Fitting a minibinder to an AfsR/SARP family regulator

The site on this AfsR/SARP family transcriptional regulator from Nocardiaceae mixes leucines, prolines and tryptophans with many arginines and a few acids. A binder has to cover the nonpolar surface while leaving the charged groups with partners or access to water. All structures and outcomes here are computed, with effects on binding predicted from scores of modelled interfaces rather than measured.

Target sequence: MLSDQSGPGGRGQVLRAPAGEPVVVALLGEIALRRDGALTALPGARSRLLLAALALRPGRSRSAQALIDEVWGEQPPRAPMNALHTQVSRLRAALPDGALEIGPAGYRLTLRADEVDLTRSAELLRRAREYRTAGDHAACLASIAEARALWRGEPGGDLPPGEVGAAPPLNPPRIRAPLFPPRKMRSAGPPPRPTARGPPRPAADHRLVRPATA

Starting binder: RRFRRRRRRYRRIRRAVRRKFEEEEDEDFEDPEELARRLRLAWFLARFEALEEEIEFYEEEYEEEGVDEEEIEELYEEMDELEEEYQRFMAQ

A model of the two together, with the target as the first chain:
């Protein structure tokens, strides 16, 4: 009695969870920022560059000079610090309170890993592996599906040297509906612990869960 | 077995992408083009990791439950396409 008619749409609860509530900054596609409960593309090429520069390394302080180089490159403005301050002020007003810190070491985006789609995707995939190892197949597939749902297109099309907002058509990975779980694969295991993709946490989870490899 | 060689190959590619990404993790970018390239590299890494995890899931289910082999083949076709995109990106 083999039944692989489990249809597409075996979307676990993760697909119905508010995909956007914990994501504040989106880099996996057009550069976007959550405003009023929705991800909205960030207007302005310099603003997009600044946000991307900060969000690629959340938690890390960036000097003013590094940001000026990354945002303007070979076309520095006449007053680069004033231009940076203007862009930082605009970005800070669009972010949650405290999410952009300014201090003697520079500028730092303090968002959690699950608030930036890039690092959230990495965390979801680590959790998927933990769920798979624990035998919780529904949670595993739901985590993978949530990670893929974060991808909105090829990043960089709205950044130099690409055309702003005019990226070539992207084909997202072709995860077809038949690739989602058969209905017979239900299990409940302990949820994996989230991981940050920056500095790896000590490998406590890996020490507790031996790889299945020989 | 049928998928073993392909799985080993793509695991090696994903590890190479991750190593490249991690080698550049602490570097400041010189200009907007380097920033955009870093973001695309991160995007390739995310996509390789997701496909690898999904393939590992379905291959384990294939060995135990007899999941449709066509589903696994479709995932490897996606991986083939992703690798082509990555090679073009790296050739730039």
């Amino acid at each position: 009695m083999l039944s692989d008619q489990s249809g597409p749409g075996g979307r676990g609860q993760v697909l119905r969870a508010p995909a956007g509530e914990p994501v504040v900054v989106a880099l996996l596609g057009e550069i976007a920022l959550r405003r009023d409960g929705a991800l909205t593309a960030l207007p302005g090429a310099r603003s997009r560059l600044l946000l991307a520069a900060l969000a690629l390394r959340p938690g890390r302080s960036r000097s003013a000079q590094a940001l000026i180089d990354e945002v303007w490159g070979e076309q520095p403005p006449r007053a680069p610090m004033n231009a940076l301050h203007t862009q930082v002020s605009r970005l800070r007003a669009a972010l949650p309170d405290g999410a952009l810190e300014i201090g003697p070491a520079g500028y730092r985006l303090t968002l959690r890993a699950d608030e930036v789609d890039l690092t959230r995707s990495a965390e979801l995939l680590r959790r998927a592996r933990e769920y798979r190892t624990a035998g919780d197949h529904a949670a595993c597939l739901a985590s993978i599906a949530e990670a893929r749902a974060l991808w909105r297109g090829e990043p960089g099309g709205d950044l130099p040297p690409g055309e702003v907002g005019a990226a070539p058509p992207l084909n997202p990975p072709r995860i077809r509906a038949p690739l989602f779980p058969p209905r017979k694969m239900r299990s409940a295991g302990p949820p994996p612990r989230p991981t940050a993709r920056g500095p790896p946490r000590p490998a406590a989870d890996h020490r507790l869960v031996r790889p299945a490899t020989a | 077995r049928r998928f073993r060689r392909r799985r080993r190959r793509y695991r090696r590619i994903r590890r190479a992408v991750r190593r490249k990404f991690e080698e550049e993790e602490d570097e400041d970018f010189e200009d907007p083009e380097e920033l955009a390239r870093r973001l695309r590299l991160a995007w390739f890494l995310a996509r390789f990791e997701a496909l690898e995890e999904e393939i590992e899931f379905y291959e384990e289910e294939y060995e135990e439950e007899g999941v449709d082999e066509e589903e696994i083949e479709e995932l490897y076709e996606e991986m083939d396409e992703l690798e082509e995109e990555y090679q073009r990106f790296m050739a730039q």

The 92-residue binder has three helices and engages the target mainly through the second and the loop before it. Every edit is to the binder, and each mutant is compared with the parent, the best design so far.

1. The edit p.Glu56Asp shortens a helix 2 acid that forms a salt bridge with the target's Arg132. The mutant ranks higher and becomes the parent. Asp56 only grazes Arg132, and as the binder shifts, its contacts with the target's Leu159, Pro160 and Leu179 are lost. These changes do not explain the predicted gain.

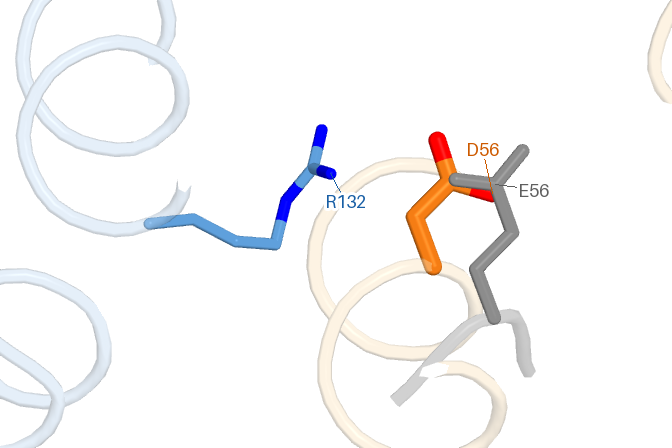
The edit p.Glu56Asp beside target Arg132, with the old side chain gray, the new one orange and target residues blue. Here and below, any dashes link polar atoms that lie close in one sampled model; the text follows the consensus of the predictions, so the two can differ.

2. This mutant combines p.Asp28Glu, p.Glu33Arg and p.Glu60Asp. Loop residue Asp28 pairs with the target's Arg57 and Arg62, near Ala66 and Glu70. In helix 2, Glu33 brushes target Glu163 and Glu60 pairs with target Arg132. The ranking is essentially unchanged, so the parent stays. Glu28 loses the salt bridges, Arg33 finds no steady partner and Asp60 keeps its pairing. The loop's ion pairs may contribute little, perhaps because water competes for them.

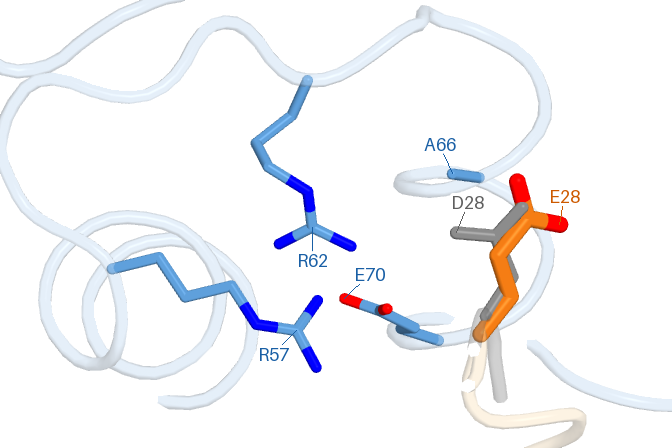
The edit p.Asp28Glu with target Arg57, Arg62, Ala66 and Glu70.

3. Next come p.Arg9Tyr, p.Phe57Val and p.Glu85Arg, one in each helix. Arg9 and Glu85 have no steady target contact, while Phe57 lies against the target's Arg132, His137, Cys140 and Leu141. The result is a predicted gain, and all three edits are carried forward. Tyr9 remains uninvolved, Val57 keeps the ring's neighbors, and Arg85 pairs with target Glu154 and rests against Leu170. The binder's Ala46 and Asp56 also settle against target Trp151 and Arg132, respectively. A smaller residue at 57 may let helix 2 seat better, and the new ion pair may help, but neither is tested alone.

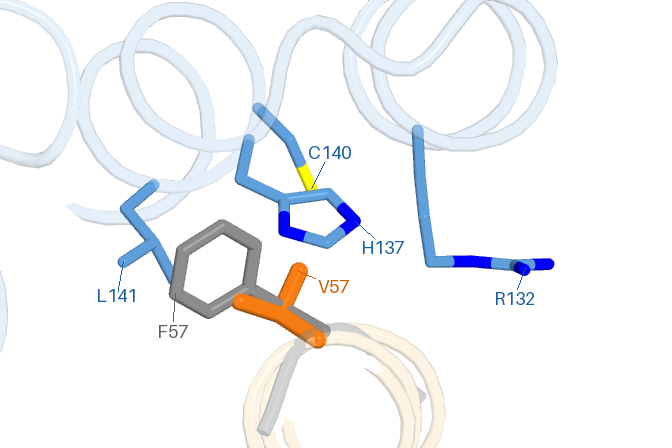
The edit p.Phe57Val with target Arg132, His137, Cys140 and Leu141, the old binder laid onto the new pose.

4. In helix 2, p.Phe44Tyr adds a hydroxyl to a ring with no steady target contact. The mutant scores level with the parent and is not kept. Tyr44 hydrogen-bonds to target Glu154, but this may merely replace bonds that both groups would make with water.

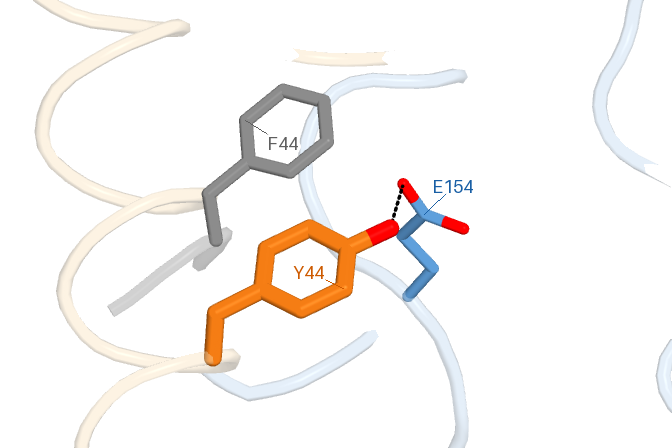
The edit p.Phe44Tyr beside target Glu154.

5. Here p.Glu60Asp is tried alone. Glu60 lies against the target's Arg132 and His137, with a salt bridge to the first and a hydrogen bond to the second. The score hardly moves, and the parent stands. Asp60 scarcely reaches either residue, although the binder's Glu54 and Tyr58 gain contacts that may compensate.

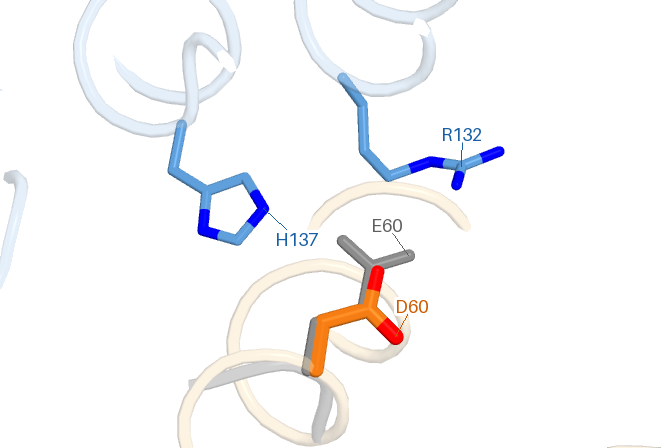
The edit p.Glu60Asp with target Arg132 and His137, the old binder overlaid on the new pose.

6. The edits p.Phe29Leu and p.Asp80Glu join p.Glu60Asp. In the loop, Phe29 touches the target's Leu56 and Glu70 and makes a backbone hydrogen bond to the latter. Glu60 contacts target Arg132 and His137, while Asp80 in helix 3 has no steady partner. There is no predicted gain or loss, and none is adopted. Leu29 loses Leu56 but keeps both interactions with Glu70, suggesting that the ring is dispensable. Asp60 only brushes His137, and Glu80 stays free.

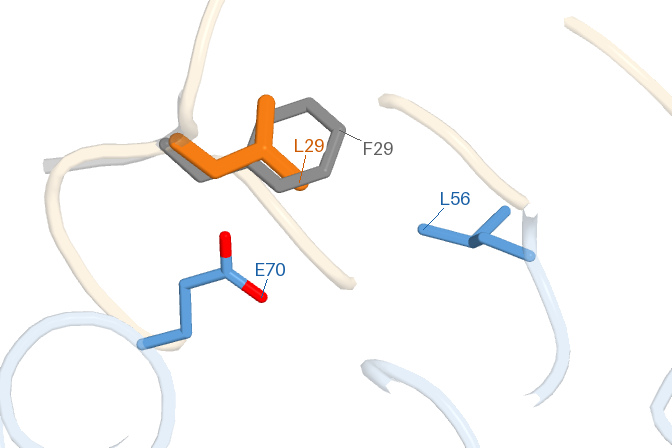
The edit p.Phe29Leu with target Leu56 and Glu70, the old binder laid onto the new pose.

7. This mutant carries p.Trp43Tyr, p.Ala50Val and p.Gln87Arg. In helix 2, Trp43 covers the target's Leu28, Gly153, Glu154 and Pro155, and Ala50 meets target Trp151. Gln87 in helix 3 has no steady contact. It ranks alongside the parent, which is retained. Tyr43 covers the same patch, Val50 additionally reaches target Leu125, and Arg87 stays unpaired. Either aromatic ring seems to serve at 43, with contacts gained and lost elsewhere perhaps cancelling.

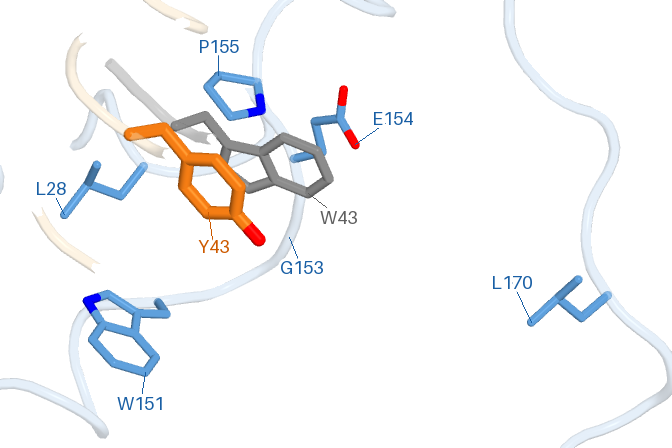
The edit p.Trp43Tyr with target residues including Leu28, Gly153, Glu154 and Pro155.

8. Three edits fall in helix 2: p.Leu39Arg, p.Arg47Leu and p.Val57Thr. Leu39 sits among the target's Leu27, Leu56 and Pro155. Arg47 lies on target Trp151, close to the like charge of Arg148, and Val57 meets target Arg132, His137, Cys140 and Leu141. The mutant is inferior by the score and is dropped. Arg39 hydrogen-bonds to the backbone of target Leu27 and Gly29, but lies among Ile31, Leu56 and Leu159. Leu47 touches target Trp151 and Pro155, while Thr57 loses Arg132 and Cys140. Placing a charge at 39 or a hydroxyl at 57 against nonpolar surface could be costly, though the effects cannot be separated.

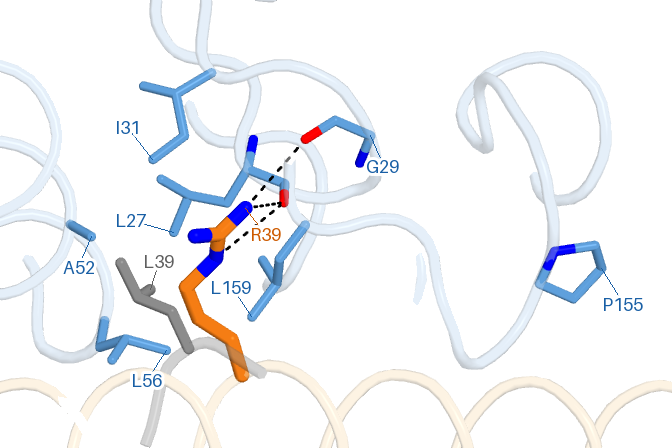
The edit p.Leu39Arg with target residues including Leu27, Gly29, Ile31, Leu56 and Leu159.

9. The edits are now p.Glu30Asn, p.Glu63Gln and p.Glu64Asp. Loop residue Glu30 skims the target's Asp69 and Gly73, and the two helix 2 acids have no steady partners. The ranking holds, as does the parent. The replacements are just as peripheral, which probably explains why removing charge matters so little.

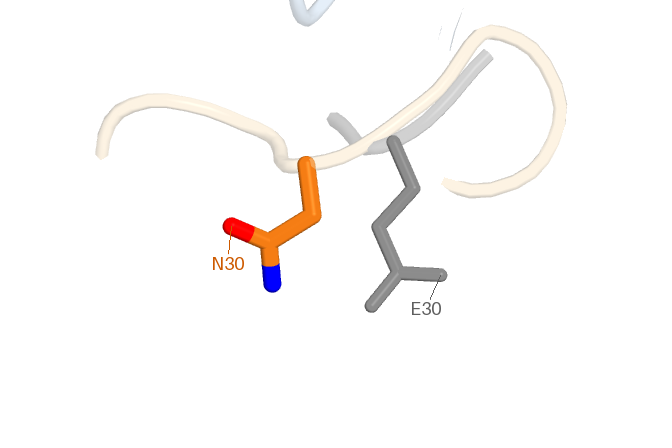
The edit p.Glu30Asn, with no target residue close enough to draw.

10. This mutant brings together p.Glu49Tyr, p.Glu61Gln and p.Arg85Gln. In helix 2, Glu49 grazes target Leu125, and Glu61 hydrogen-bonds to target His137 and pairs with Arg183. Arg85 contacts the target's Glu154 and Leu170. By the score it is comparable to the parent, which remains. Tyr49 makes only glancing contacts, Gln61 touches His137 without either polar bond, and Gln85 disengages. These salt bridges appear expendable, which weakens the case for Arg85 as the source of the third mutant's predicted gain.

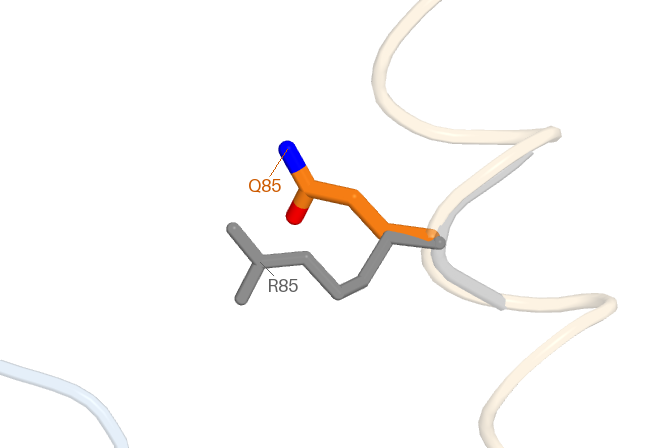
The edit p.Arg85Gln, with the old binder laid onto the new pose and no target residue near enough to draw.

11. Here p.Asp28Val accompanies p.Glu33Arg and p.Glu64Asp. Asp28 pairs with target Arg62 but lies near the like-charged Glu70, Glu33 rests against target Pro161, and Glu64 is free. The prediction is neutral, and the edits are set aside. Val28 and Asp64 have no steady contacts, while Arg33 still meets Pro161, probably through its aliphatic stem. At 28, losing an attraction and a repulsion together may even out.

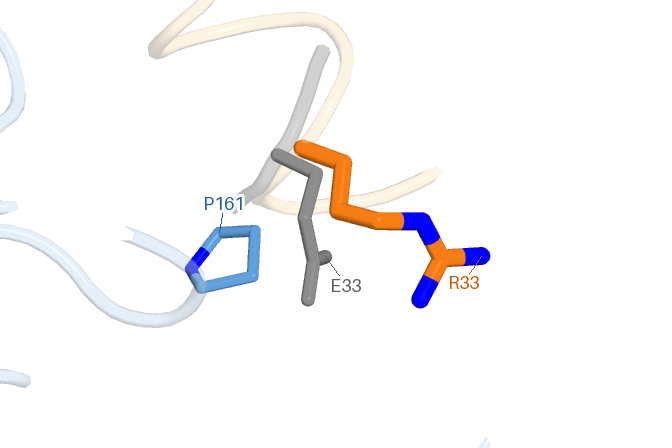
The edit p.Glu33Arg beside target Pro161.

12. Helix 2 receives p.Glu49Gln, p.Glu54Met and p.Val57Leu. Glu49 brushes target Leu125, and Glu54 lies against the target's Ile144 and Phe180 while pairing with Arg148. Val57 contacts target Arg132, His137, Cys140 and Leu141. The outcome is a predicted loss, so the parent is kept. Gln49 remains marginal. Met54 touches Ile144 and Arg148 but gives up Phe180 and the salt bridge. Leu57 retains valine's neighbors, although the binder's Glu60 no longer rests against His137. The lost ion pair or extra bulk at 57 may be responsible, but neither is isolated.

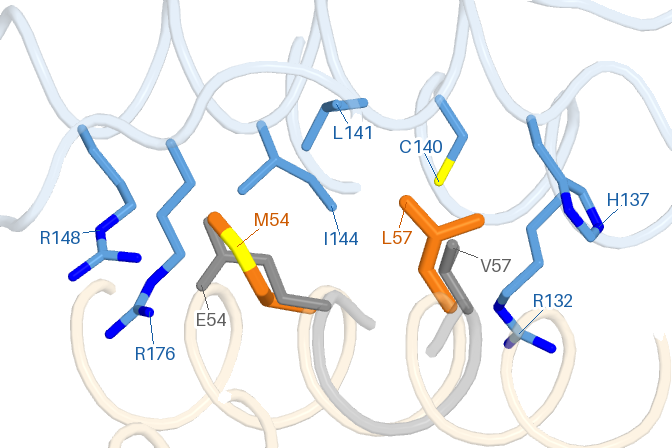
The edits p.Val57Leu and p.Glu54Met with target residues including Arg132, His137, Leu141, Ile144 and Arg148.

13. The edit p.Glu25Ala trims a loop residue that makes a backbone hydrogen bond to target Arg57. Mutant and parent rank about equally, and the parent stays. Ala25 preserves the bond, which presumably needs no particular side chain.

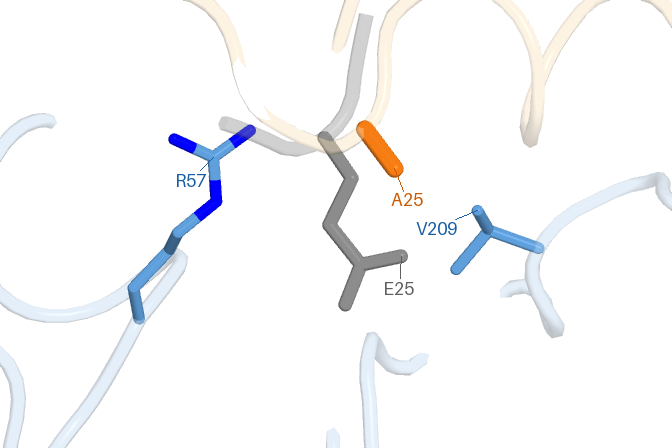
The edit p.Glu25Ala with target Arg57 and Val209.

14. In helix 3, p.Asp80Glu alone lengthens an acid with no steady target partner. The score is much the same, and the edit is not retained. Glu80 is likewise unengaged, consistent with a position outside the interface.

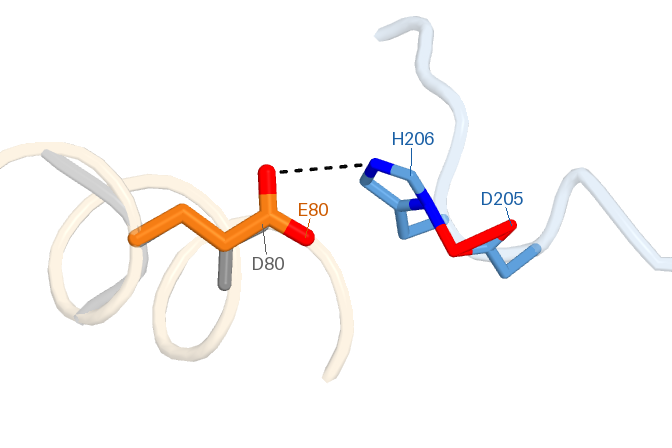
The edit p.Asp80Glu with target Asp205 and His206, the old binder overlaid on the new pose.

15. The edit p.Glu27Gln neutralizes another loop residue with a backbone hydrogen bond to target Arg57. No appreciable change in rank follows, leaving the parent in place. Gln27 keeps the bond, so the charge seems unnecessary.

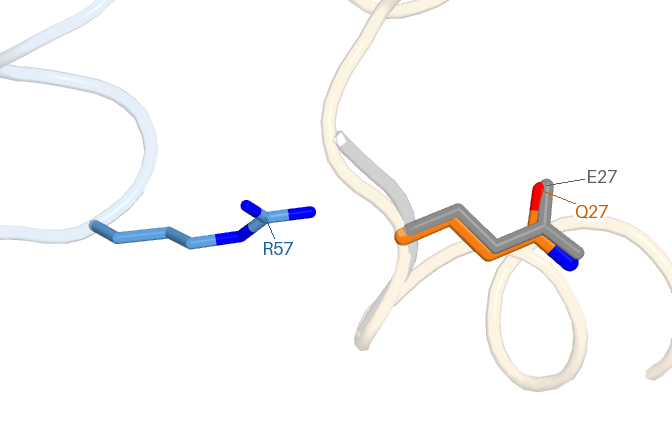
The edit p.Glu27Gln beside target Arg57.

The best design overall is the third mutant, carrying p.Arg9Tyr, p.Glu56Asp, p.Phe57Val and p.Glu85Arg. It ranks higher than the start, and its interface is predicted with confidence.

Final binder: RRFRRRRRYYRRIRRAVRRKFEEEEDEDFEDPEELARRLRLAWFLARFEALEEEIDVYEEEYEEEGVDEEEIEELYEEMDELEERYQRFMAQ

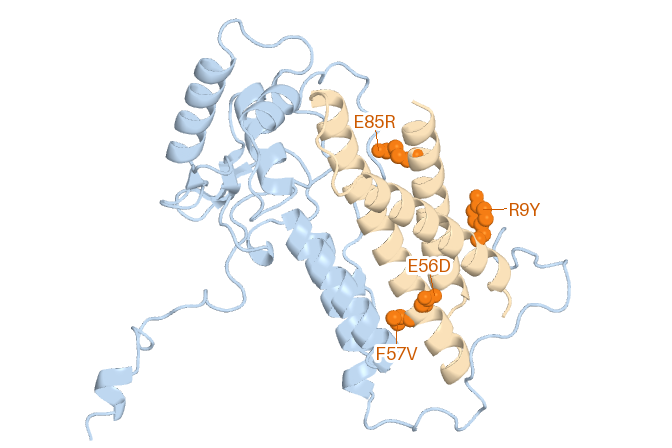
The final complex, with the target pale blue, the binder pale orange and side chains that differ from the start as orange spheres.

For this target, the predictions favor a long helix with a nonpolar stretch followed by an acidic one. The binder's Pro32, Leu35, Ala36, Leu39 and Ala42 cover a leucine-rich surface, although of these only Leu39 is varied. Tryptophan or tyrosine at 43 covers the target's Gly153 to Pro155, and small nonpolar residues at 46 and 50 meet its Trp151. Further along, binder acids at 52 to 54 face the target's Arg129, Arg132 and Arg148. Aspartate is preferred to glutamate at 56, the only predicted gain traced to a single edit, and compact valine appears to suit 57.

The loop positions tested tolerate varied side chains, and neither the hydrogen bond added at 44 nor the salt bridges at 28, 60, 61 and 85 seem decisive. The predictions caution against a charge at 39, removing the acid at 54, and threonine or leucine at 57, though each warning rests on a mutant with several edits.